Designing a nanobody against Shewanella nickel superoxide dismutase

The surface this nanobody covers is mostly helical, with an adjoining loop and strand residues along one edge. It mixes acidic and basic side chains with aromatic and aliphatic ones. All the structures and binding effects described here come from computation, and none has been measured.

The target sequence is MLAKILSQIDRRAPFATVAAHCDIPCKIYDPITAQLAVLTMIRMVDLLEELPAFESMSSNQQAQFIRLIAEKEQHGHKVKDEIRVIWGDYIKQPQLDSYPELHELVHSIMLLASKAKQHIDRTITIELLEKVNRFAEIFWLSKGIAVYVATSPYPPTEKLVYPKLES

The starting nanobody is QVQLQESGGGLVQAGGSLRLSCAASGTDIEDYEMGWYRQAPGKQREWVAGISLIDYKPYADFVKGRFTISRDNAKNTVFLQMNSLKPEDTAVYYCNRRGGPERGDGDPWGKGTQVTVSS

Co-folded model of the target and the binder:
């Protein structure tokens, strides 16, 4: 009786972990969210670099500095989360067979995102964008969708990999 | 129809170099990642190198530091510079568009180009 009841509870309302194909994922995966999060980090770096040295900031500028750092770190976390969702839920052995380098790429994204969160450094954050763009490229090509590179239409006006979707 | 023509293979002594070419028609290679593959007698075809639209150039571990992939989009051609060749590099080399499991079309393979490395 108790084991049956516990089995029915677990079957009816599993918590939202994506365990092995037993879960019902939304099946909506798009690397654009990770790409936009990196663009936001680059934008935060640009705005931070426009501020004077911290000891020369007004109180309002110090408050802005703190908000910019917090936003940059939040978006670094978002990059990692969005990439982990696609990597953990969408990417399966057939994709890995086609792209054996994919795990190494994802690991390098996690390390570089952490580094980009910890430093105010445009070069590091641009390198992160290049890796996330590579992940986006693999994602679309693995689905049989061609890609192109274009300048995003908002600050910091960096290039993204976009899918060639049919109208 | 996508068509791929590999060339530039030959016989070379260990430590030597070769440059392979792959001329493509029926598609613009600038829209895809292109890859080099090889197949030794009695073995399965294996991936060697790729070149992405954003200049990523992944290599299989067994060729890292020795092979260099490049492309000329205007000539619709992919290249593989092979240096420090070893007898175990002996194989027929092929190029193709690099796809994935959901791309269900599988481009036809060319005839390839034979690379033979003597000890």
């Amino acid at each position: 009786m108790l084991a049956k009841i516990l089995s029915q509870i677990d079957r009816r309302a599993p918590f939202a972990t994506v365990a092995a194909h037993c879960d019902i994922p939304c099946k909506i995966y798009d690397p654009i969210t990770a790409q936009l999060a990196v663009l936001t980090m680059i934008r935060m770096v640009d705005l931070l670099e426009e501020l004077p040295a911290f000891e020369s900031m007004s109180s309002n500028q110090q408050a802005q500095f703190i908000r910019l750092i917090a936003e940059k770190e939040q978006h670094g976390h978002k990059v990692k989360d969005e990439i982990r969702v696609i990597w953990g839920d969408y990417i399966k052995q057939p994709q890995l067979d086609s792209y054996p380098e994919l795990h190494e790429l994802v690991h390098s994204i996690m390390l570089l995102a952490s580094k980009a969160k910890q430093h105010i450094d445009r070069t590091i954050t641009i390198e992160l964008l290049e890796k996330v763009n590579r992940f986006a490229e693999i994602f679309w090509l693995s689905k049989g969708i061609a890609v192109y590179v274009a300048t995003s239409p908002y600050p910091p006006t960096e290039k993204l990999v976009y899918p060639k979707l049919e109208s | 129809q996508v068509q791929l023509q590999e060339s530039g293979g030959g016989l070379v002594q260990a430590g030597g170099s070769l440059r392979l070419s792959c001329a493509a028609s029926g598609t613009d290679i600038e829209d895809y990642e292109m890859g080099w593959y090889r197949q030794a007698p009695g073995k399965q075809r294996e991936w060697v190198a790729g070149i992405s639209l954003i200049d990523y150039k992944p290599y299989a571990d067994f060729v890292k530091g020795r092979f260099t992939i490049s492309r000329d989009n205007a000539k619709n051609t992919v290249f593989l510079q092979m240096n420090s060749l070893k007898p175990e590099d002996t194989a027929v080399y092929y190029c193709n568009r690099r796809g994935g499991p959901e791309r269900g079309d599988g481009d036809p393979w060319g005839k390839g180009t034979q690379v033979t490395v003597s000890s």

Residues are numbered sequentially along each chain, without an antibody numbering scheme. Mutations are always in the binder, and each step is made on the best design so far and compared with it.

Is a variant with E33W in CDR1, Y56D in CDR2 and R98H in CDR3 a downgrade from the starting design? Yes, a large predicted downgrade. Beforehand, the binder's E33 and R98 form salt bridges with target R134 and E101 respectively, and its Y56 lies against target E130 and R134. The variant cannot be placed reliably on the target, so its contacts are unknown and no one mutation can be blamed.

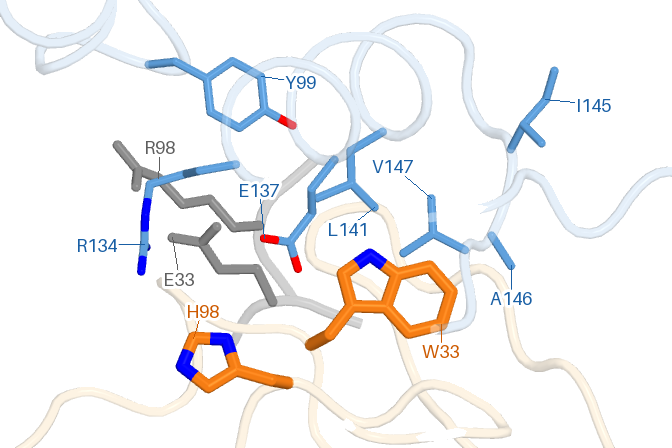
E33W and R98H are shown near target Y99, R134, E137 and L141, with old side chains gray, new ones orange and target residues blue. In every panel, a dashed line is a polar contact in that particular model; the text follows the consensus of the predictions, so the two can differ.

Are E33Q, P58S and P101L together positive, negative or null for affinity? Positive, the prediction says. The binder's E33 pairs with target R134 but also sits near the like charges of E101 and E137. Neutral Q33 hydrogen bonds to target Y99 and R134 and rests against Y99 and L141, plausibly keeping the polar pairing without the repulsion. In CDR2, S58 adds a hydrogen bond to target E101, which proline's side chain cannot make. In CDR3, L101 meets target G144 and A146, whereas the proline met P94 and Q95. Although binder D31 loses its salt bridge to target K164, all three mutations are carried forward and share the credit.

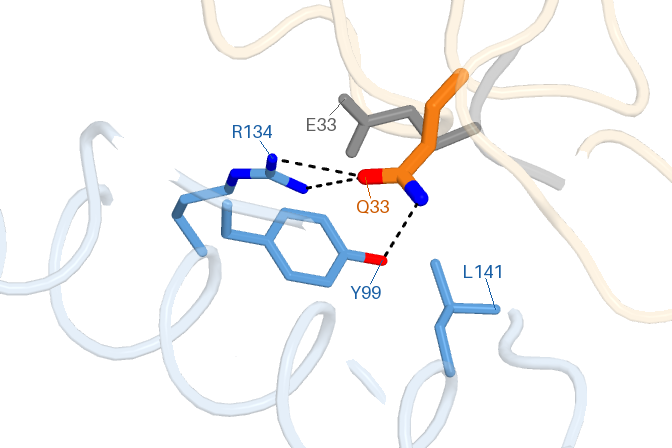
E33Q is shown with target Y99, R134 and L141.

What does Y56L do to the interaction with the target? It is predicted to loosen it greatly, leaving no dependable pose. The binder's Y56 lies across target E130, K131 and R134 and hydrogen bonds to K131. Leucine has neither the flat ring nor the hydroxyl, which suggests that hydrophobicity alone is not enough among these long, charged side chains.

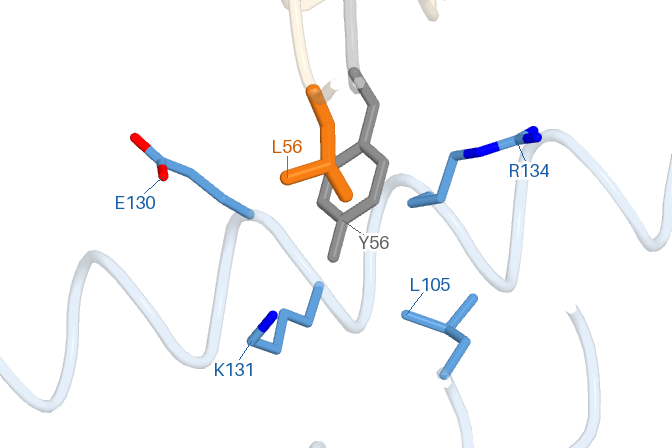
Y56L is shown with target L105, E130, K131 and R134.

Should Q33F, I54N and R98D be considered a downgrade? Yes, a severe one in the model, with no trustworthy pose. Phenylalanine cannot make the side-chain hydrogen bonds of binder Q33. Asparagine puts a polar group where CDR2's I54 touches target N133, E137, V149 and V161. Aspartate reverses a charge that was paired with target E101. Any of these could contribute.

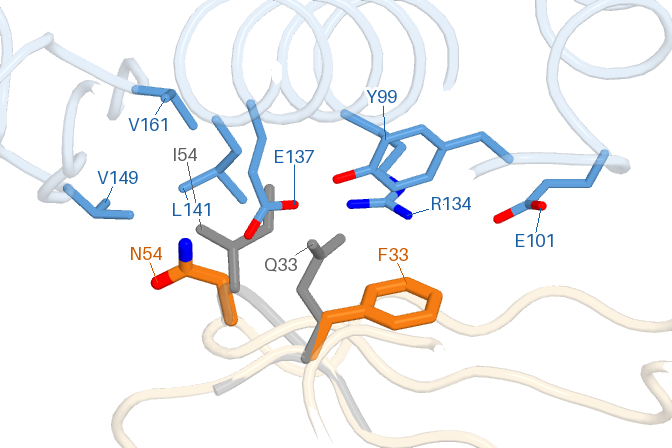
Q33F and I54N are laid onto the earlier design's pose, near target Y99, R134, E137, L141, V149 and V161.

How do Y56L and L101H rate for affinity? Strongly negative, by prediction, and the binder's position becomes uncertain. The binder gives up its tyrosine on target E130, K131 and R134 and its leucine on G144 and A146. Since Y56L does comparable harm alone, this step says little about the histidine.

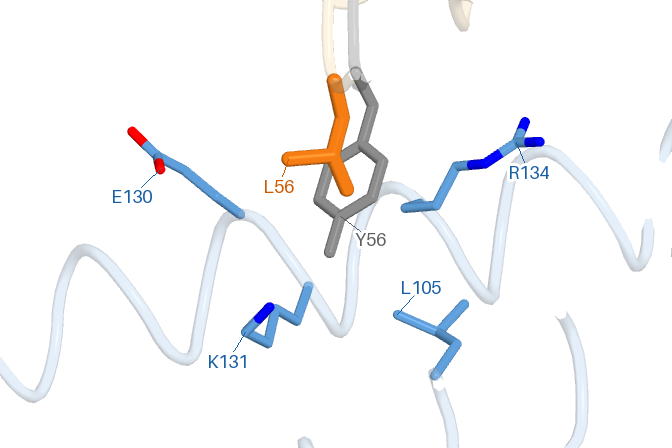
Y56L is shown beside target L105, E130, K131 and R134.

What do Y59H, R98N and L101W do to the interaction? They loosen it considerably in the model. In CDR2, H59 only grazes target E104, as the tyrosine did. Binder N98 makes no lasting contact, giving up arginine's salt bridge to target E101 and hydrogen bond to the S98 backbone. Binder W101 moves from leucine's site at target G144 and A146 to S98 and Y99, forming a backbone hydrogen bond with S98. Binder S58 also loses its hydrogen bond to target E101, and the new contacts apparently cannot offset the losses.

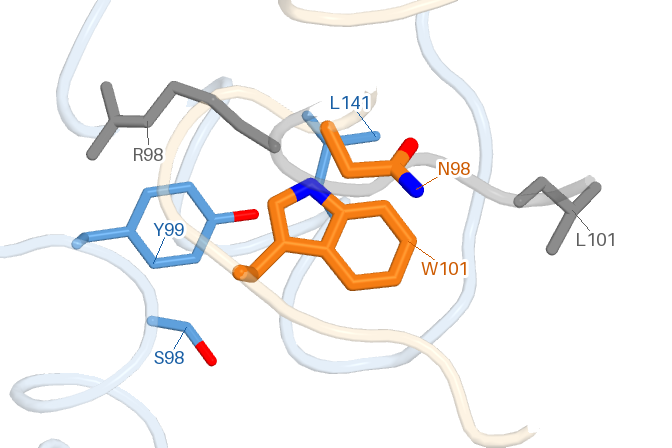
L101W and R98N are shown near target S98, Y99 and L141, with the old binder laid onto the new pose.

Is the variant with I54R and L101T a downgrade? Yes, a large computed downgrade. Binder R54 still reaches target V149 and V161, but loses isoleucine's contacts with N133 and E137, including a backbone hydrogen bond to E137. The smaller T101 of the binder only brushes target G144 and A146. Both sites seem to fit less snugly, though their effects cannot be separated.

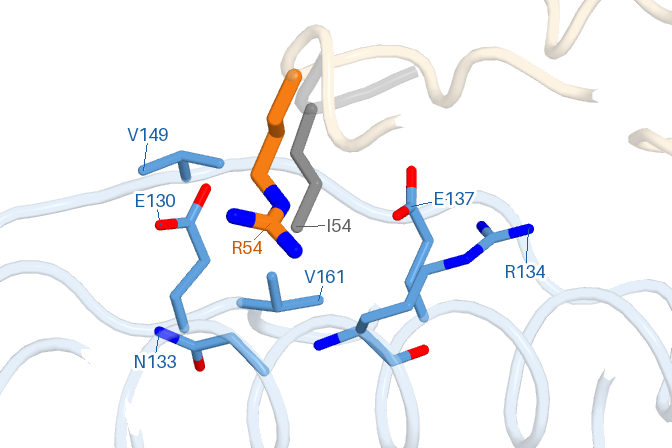
I54R is shown with target N133, E137, V149 and V161.

Is Y59P positive, negative or null for affinity? Negative, most likely, going by the prediction. The binder's Y59 hardly reaches target E104 and proline makes no steady contact, so little is lost directly. However, neighbouring S58 loses its hydrogen bond to target E101. Proline restricts the backbone and may distort this end of CDR2.

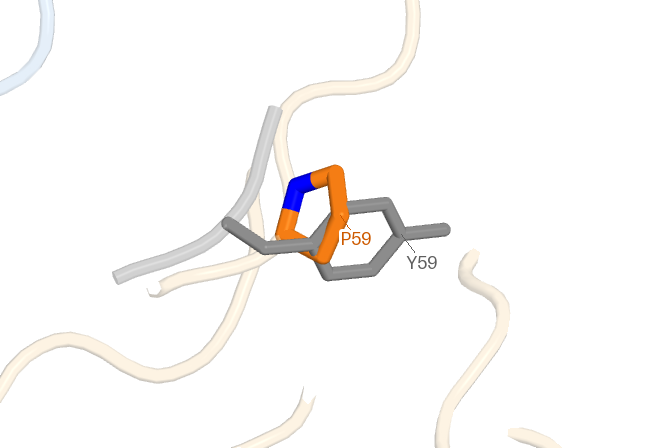
Y59P is shown with no target residue close enough to be drawn.

What do S52N and L53R do to the interaction? They are predicted to loosen it sharply, and no credible pose emerges. In CDR2, the small S52 fits against target R134 and hydrogen bonds to E137, while L53 binds E137 through its backbone and leans on L141. Asparagine may crowd the first site, and arginine brings charge to a nonpolar contact at the second.

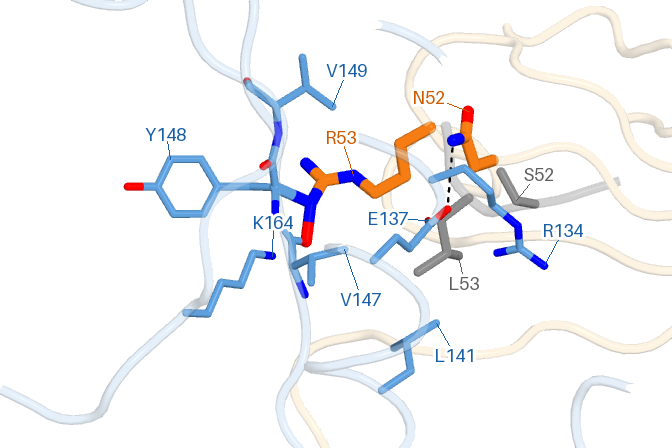
L53R and S52N are shown with target R134, E137, L141 and V147.

Should R98Y be considered a downgrade? No, it is a predicted upgrade, and it is carried forward. The binder's arginine hydrogen bonds to the target S98 backbone and forms a salt bridge with E101, but sits near the like charge of R134. Tyrosine rests against target E101 and hydrogen bonds to both E101 and R134. A neutral hydroxyl can donate and accept hydrogen bonds, so it probably suits this pair of opposite charges better than a group that attracts one and repels the other.

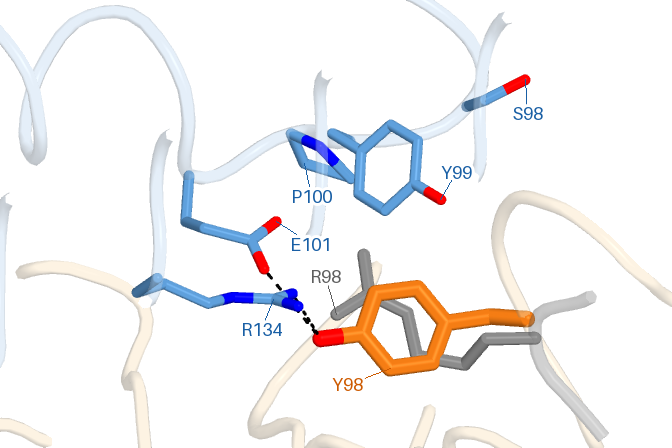
R98Y is shown with target S98, Y99, P100, E101 and R134.

How do I54N and Y98H rate for affinity? Heavily negative, as computed, with no reliable placement on the target. Asparagine replaces the binder's nonpolar contact with target V149 and V161, and histidine may be too short to link target E101 and R134 as tyrosine does. Neither mutation is tested alone, so the cause stays open.

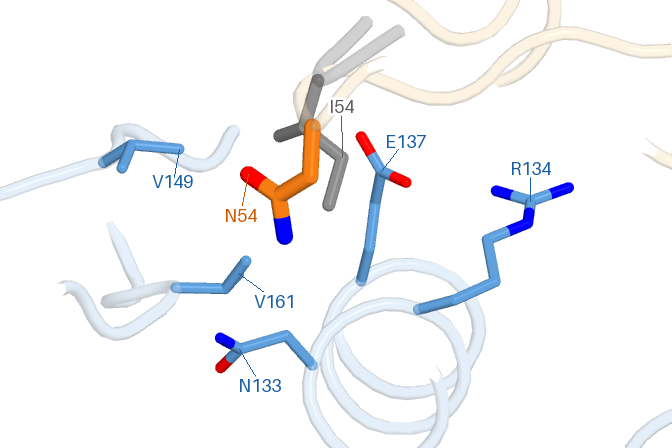
I54N is shown with target N133, R134, E137, V149 and V161.

What does D28L do to the interaction? Nothing notable; the predicted interaction holds. Neither aspartate nor leucine at this CDR1 position keeps contact with the target, which probably explains the indifference. The best design so far retains D28.

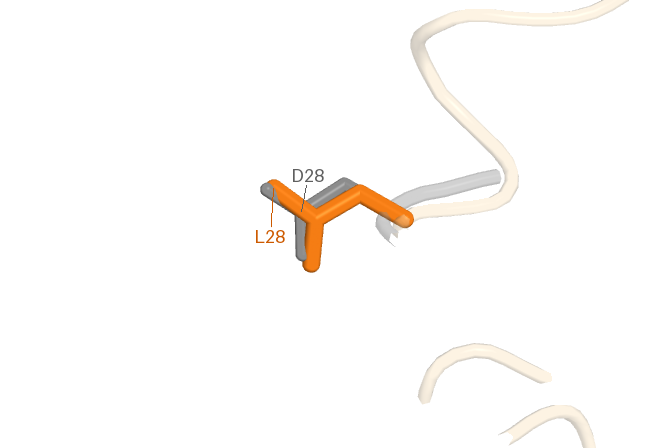
D28L is shown with no target residue near enough to appear.

Is L53K a downgrade? Yes, the model makes it a downgrade. Lysine keeps both of leucine's contacts, the backbone hydrogen bond to target E137 and the packing against L141, so the contacts do not explain the result. One possibility is that a charged, flexible side chain is less suited to lying beside the target's leucine.

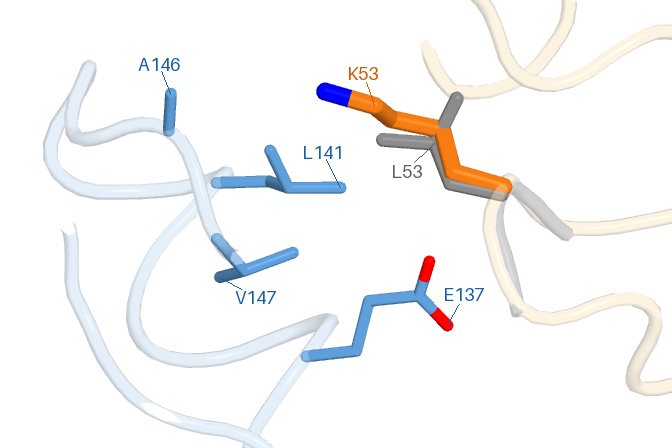
L53K is shown with target E137, L141, A146 and V147.

Are L53K and Y56S positive, negative or null together? Very negative in the prediction, which cannot settle on a pose. L53K alone is less damaging, so the extra loss points to Y56S. Serine has a hydroxyl, but presumably lacks the reach and surface to cover target E130, K131 and R134.

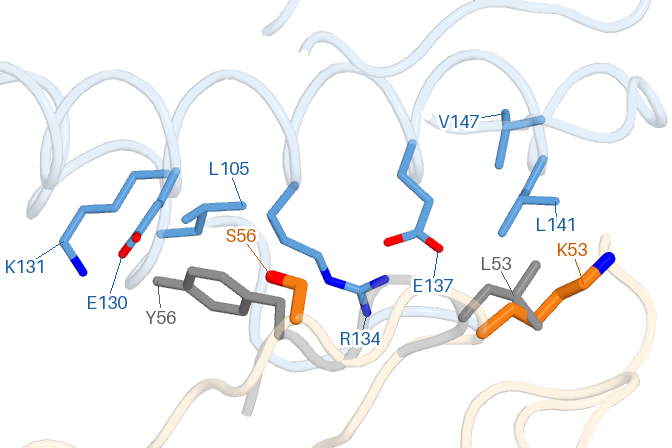
Y56S and L53K are shown with target E130, K131, R134, E137 and L141.

What do E102N and D107A do to the interaction? They are predicted to tighten it, and both are carried forward. Neither CDR3 acid has a steady target contact in the best design so far. Afterwards, binder N102 lightly touches target P94 and S98, and A107 remains out of contact. The gain appears at binder R103, which now rests on target D97 and makes a backbone hydrogen bond to S98. Removing two negative charges may help the loop settle near that acidic residue, though either mutation could be responsible.

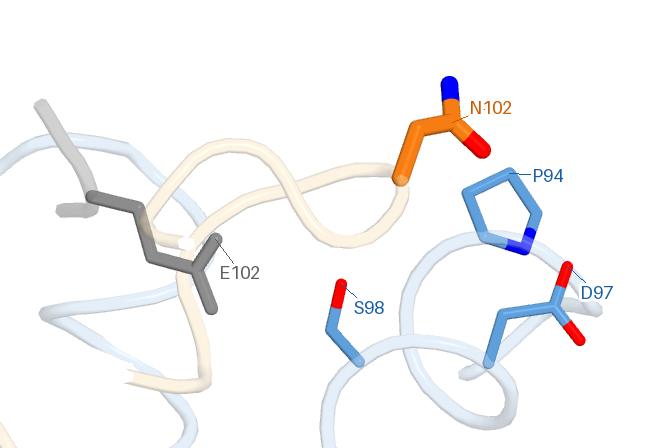
E102N is shown near target P94, D97 and S98, with the old binder laid onto the new pose.

Should L53F, Y98R and G100T be considered a downgrade? Yes, a major predicted downgrade. Binder F53 keeps its backbone bond to target E137 but shifts from L141 to V147. Arginine restores the salt bridge to target E101 along with the repulsion from R134, undoing an earlier gain. In CDR3, T100 lies against target Y99 and L141 but loses glycine's backbone hydrogen bond to Y99. Binder I54, Y56 and R103 each lose a contact too, suggesting a disturbance across the interface.

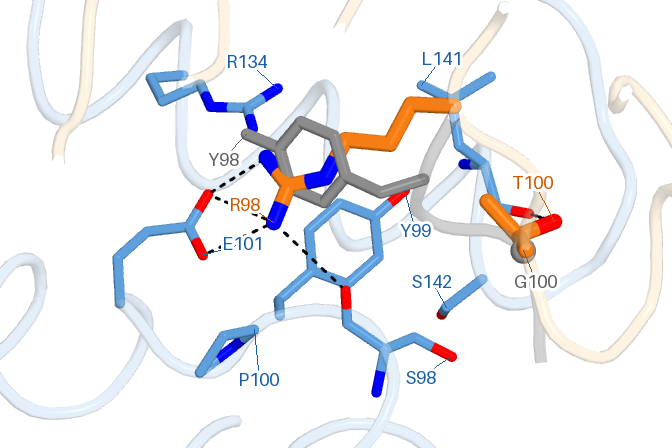
Y98R and G100T are shown with target S98, Y99, E101, R134 and L141.

How do I54V, Y59F and N102G rate for affinity? Strongly negative, according to the model. Binder V54 still touches target V149 and V161 but loses N133 and E137, including the backbone hydrogen bond. Binder F59 stays clear of the target, like the tyrosine, and G102 skims only target S98 where asparagine also reached P94. Binder Y56 loses target L105 and its hydrogen bond to K131, and R103 slips off target D97. The shorter valine may unseat CDR2, but it is not tested alone.

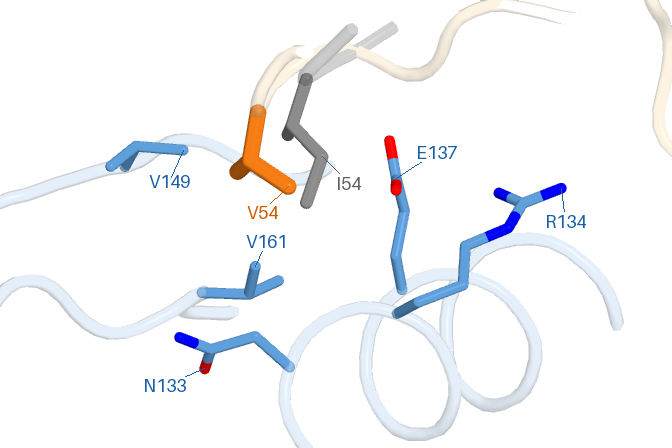
I54V is shown with target N133, R134, E137, V149 and V161.

The best design overall carries E33Q, P58S, R98Y, P101L, E102N and D107A. It is predicted to bind far better than the start, with a confidently modelled interface.

Its sequence is QVQLQESGGGLVQAGGSLRLSCAASGTDIEDYQMGWYRQAPGKQREWVAGISLIDYKSYADFVKGRFTISRDNAKNTVFLQMNSLKPEDTAVYYCNRYGGLNRGDGAPWGKGTQVTVSS

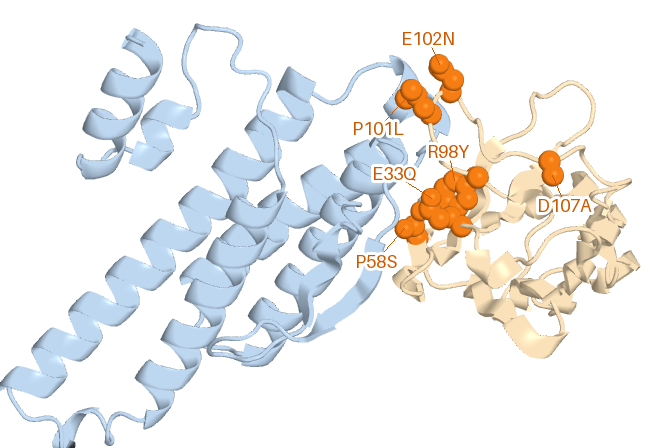
The final complex is shown with the target pale blue, the binder pale orange and side chains that differ from the start as orange spheres.

The predictions favor neutral hydrogen-bonding side chains facing the target's mixed charges: tyrosine at binder position 98 for target E101 and R134 and, with less direct evidence, glutamine at 33 for target Y99 and R134. In CDR2 they favor a small serine at 52 beside target E137, leucine at 53 against L141, isoleucine at 54 against V149 and V161, and tyrosine at 56 across L105, E130, K131 and R134. Single mutations support the choices at 53, 56 and 98, while the rest are inferred from combinations.

Around this core, binder W47 covers target P100 and E101, binder K64 pairs with target E104, binder G100 bonds to target Y99, and binder R103 meets target D97 and S98. The predictions lean toward a CDR3 with fewer unpaired acids. They argue against a positive charge at binder position 53 or 98, a smaller nonaromatic residue at 56, proline at 59, and combinations that cost CDR2 its hydrogen bonds to target E137.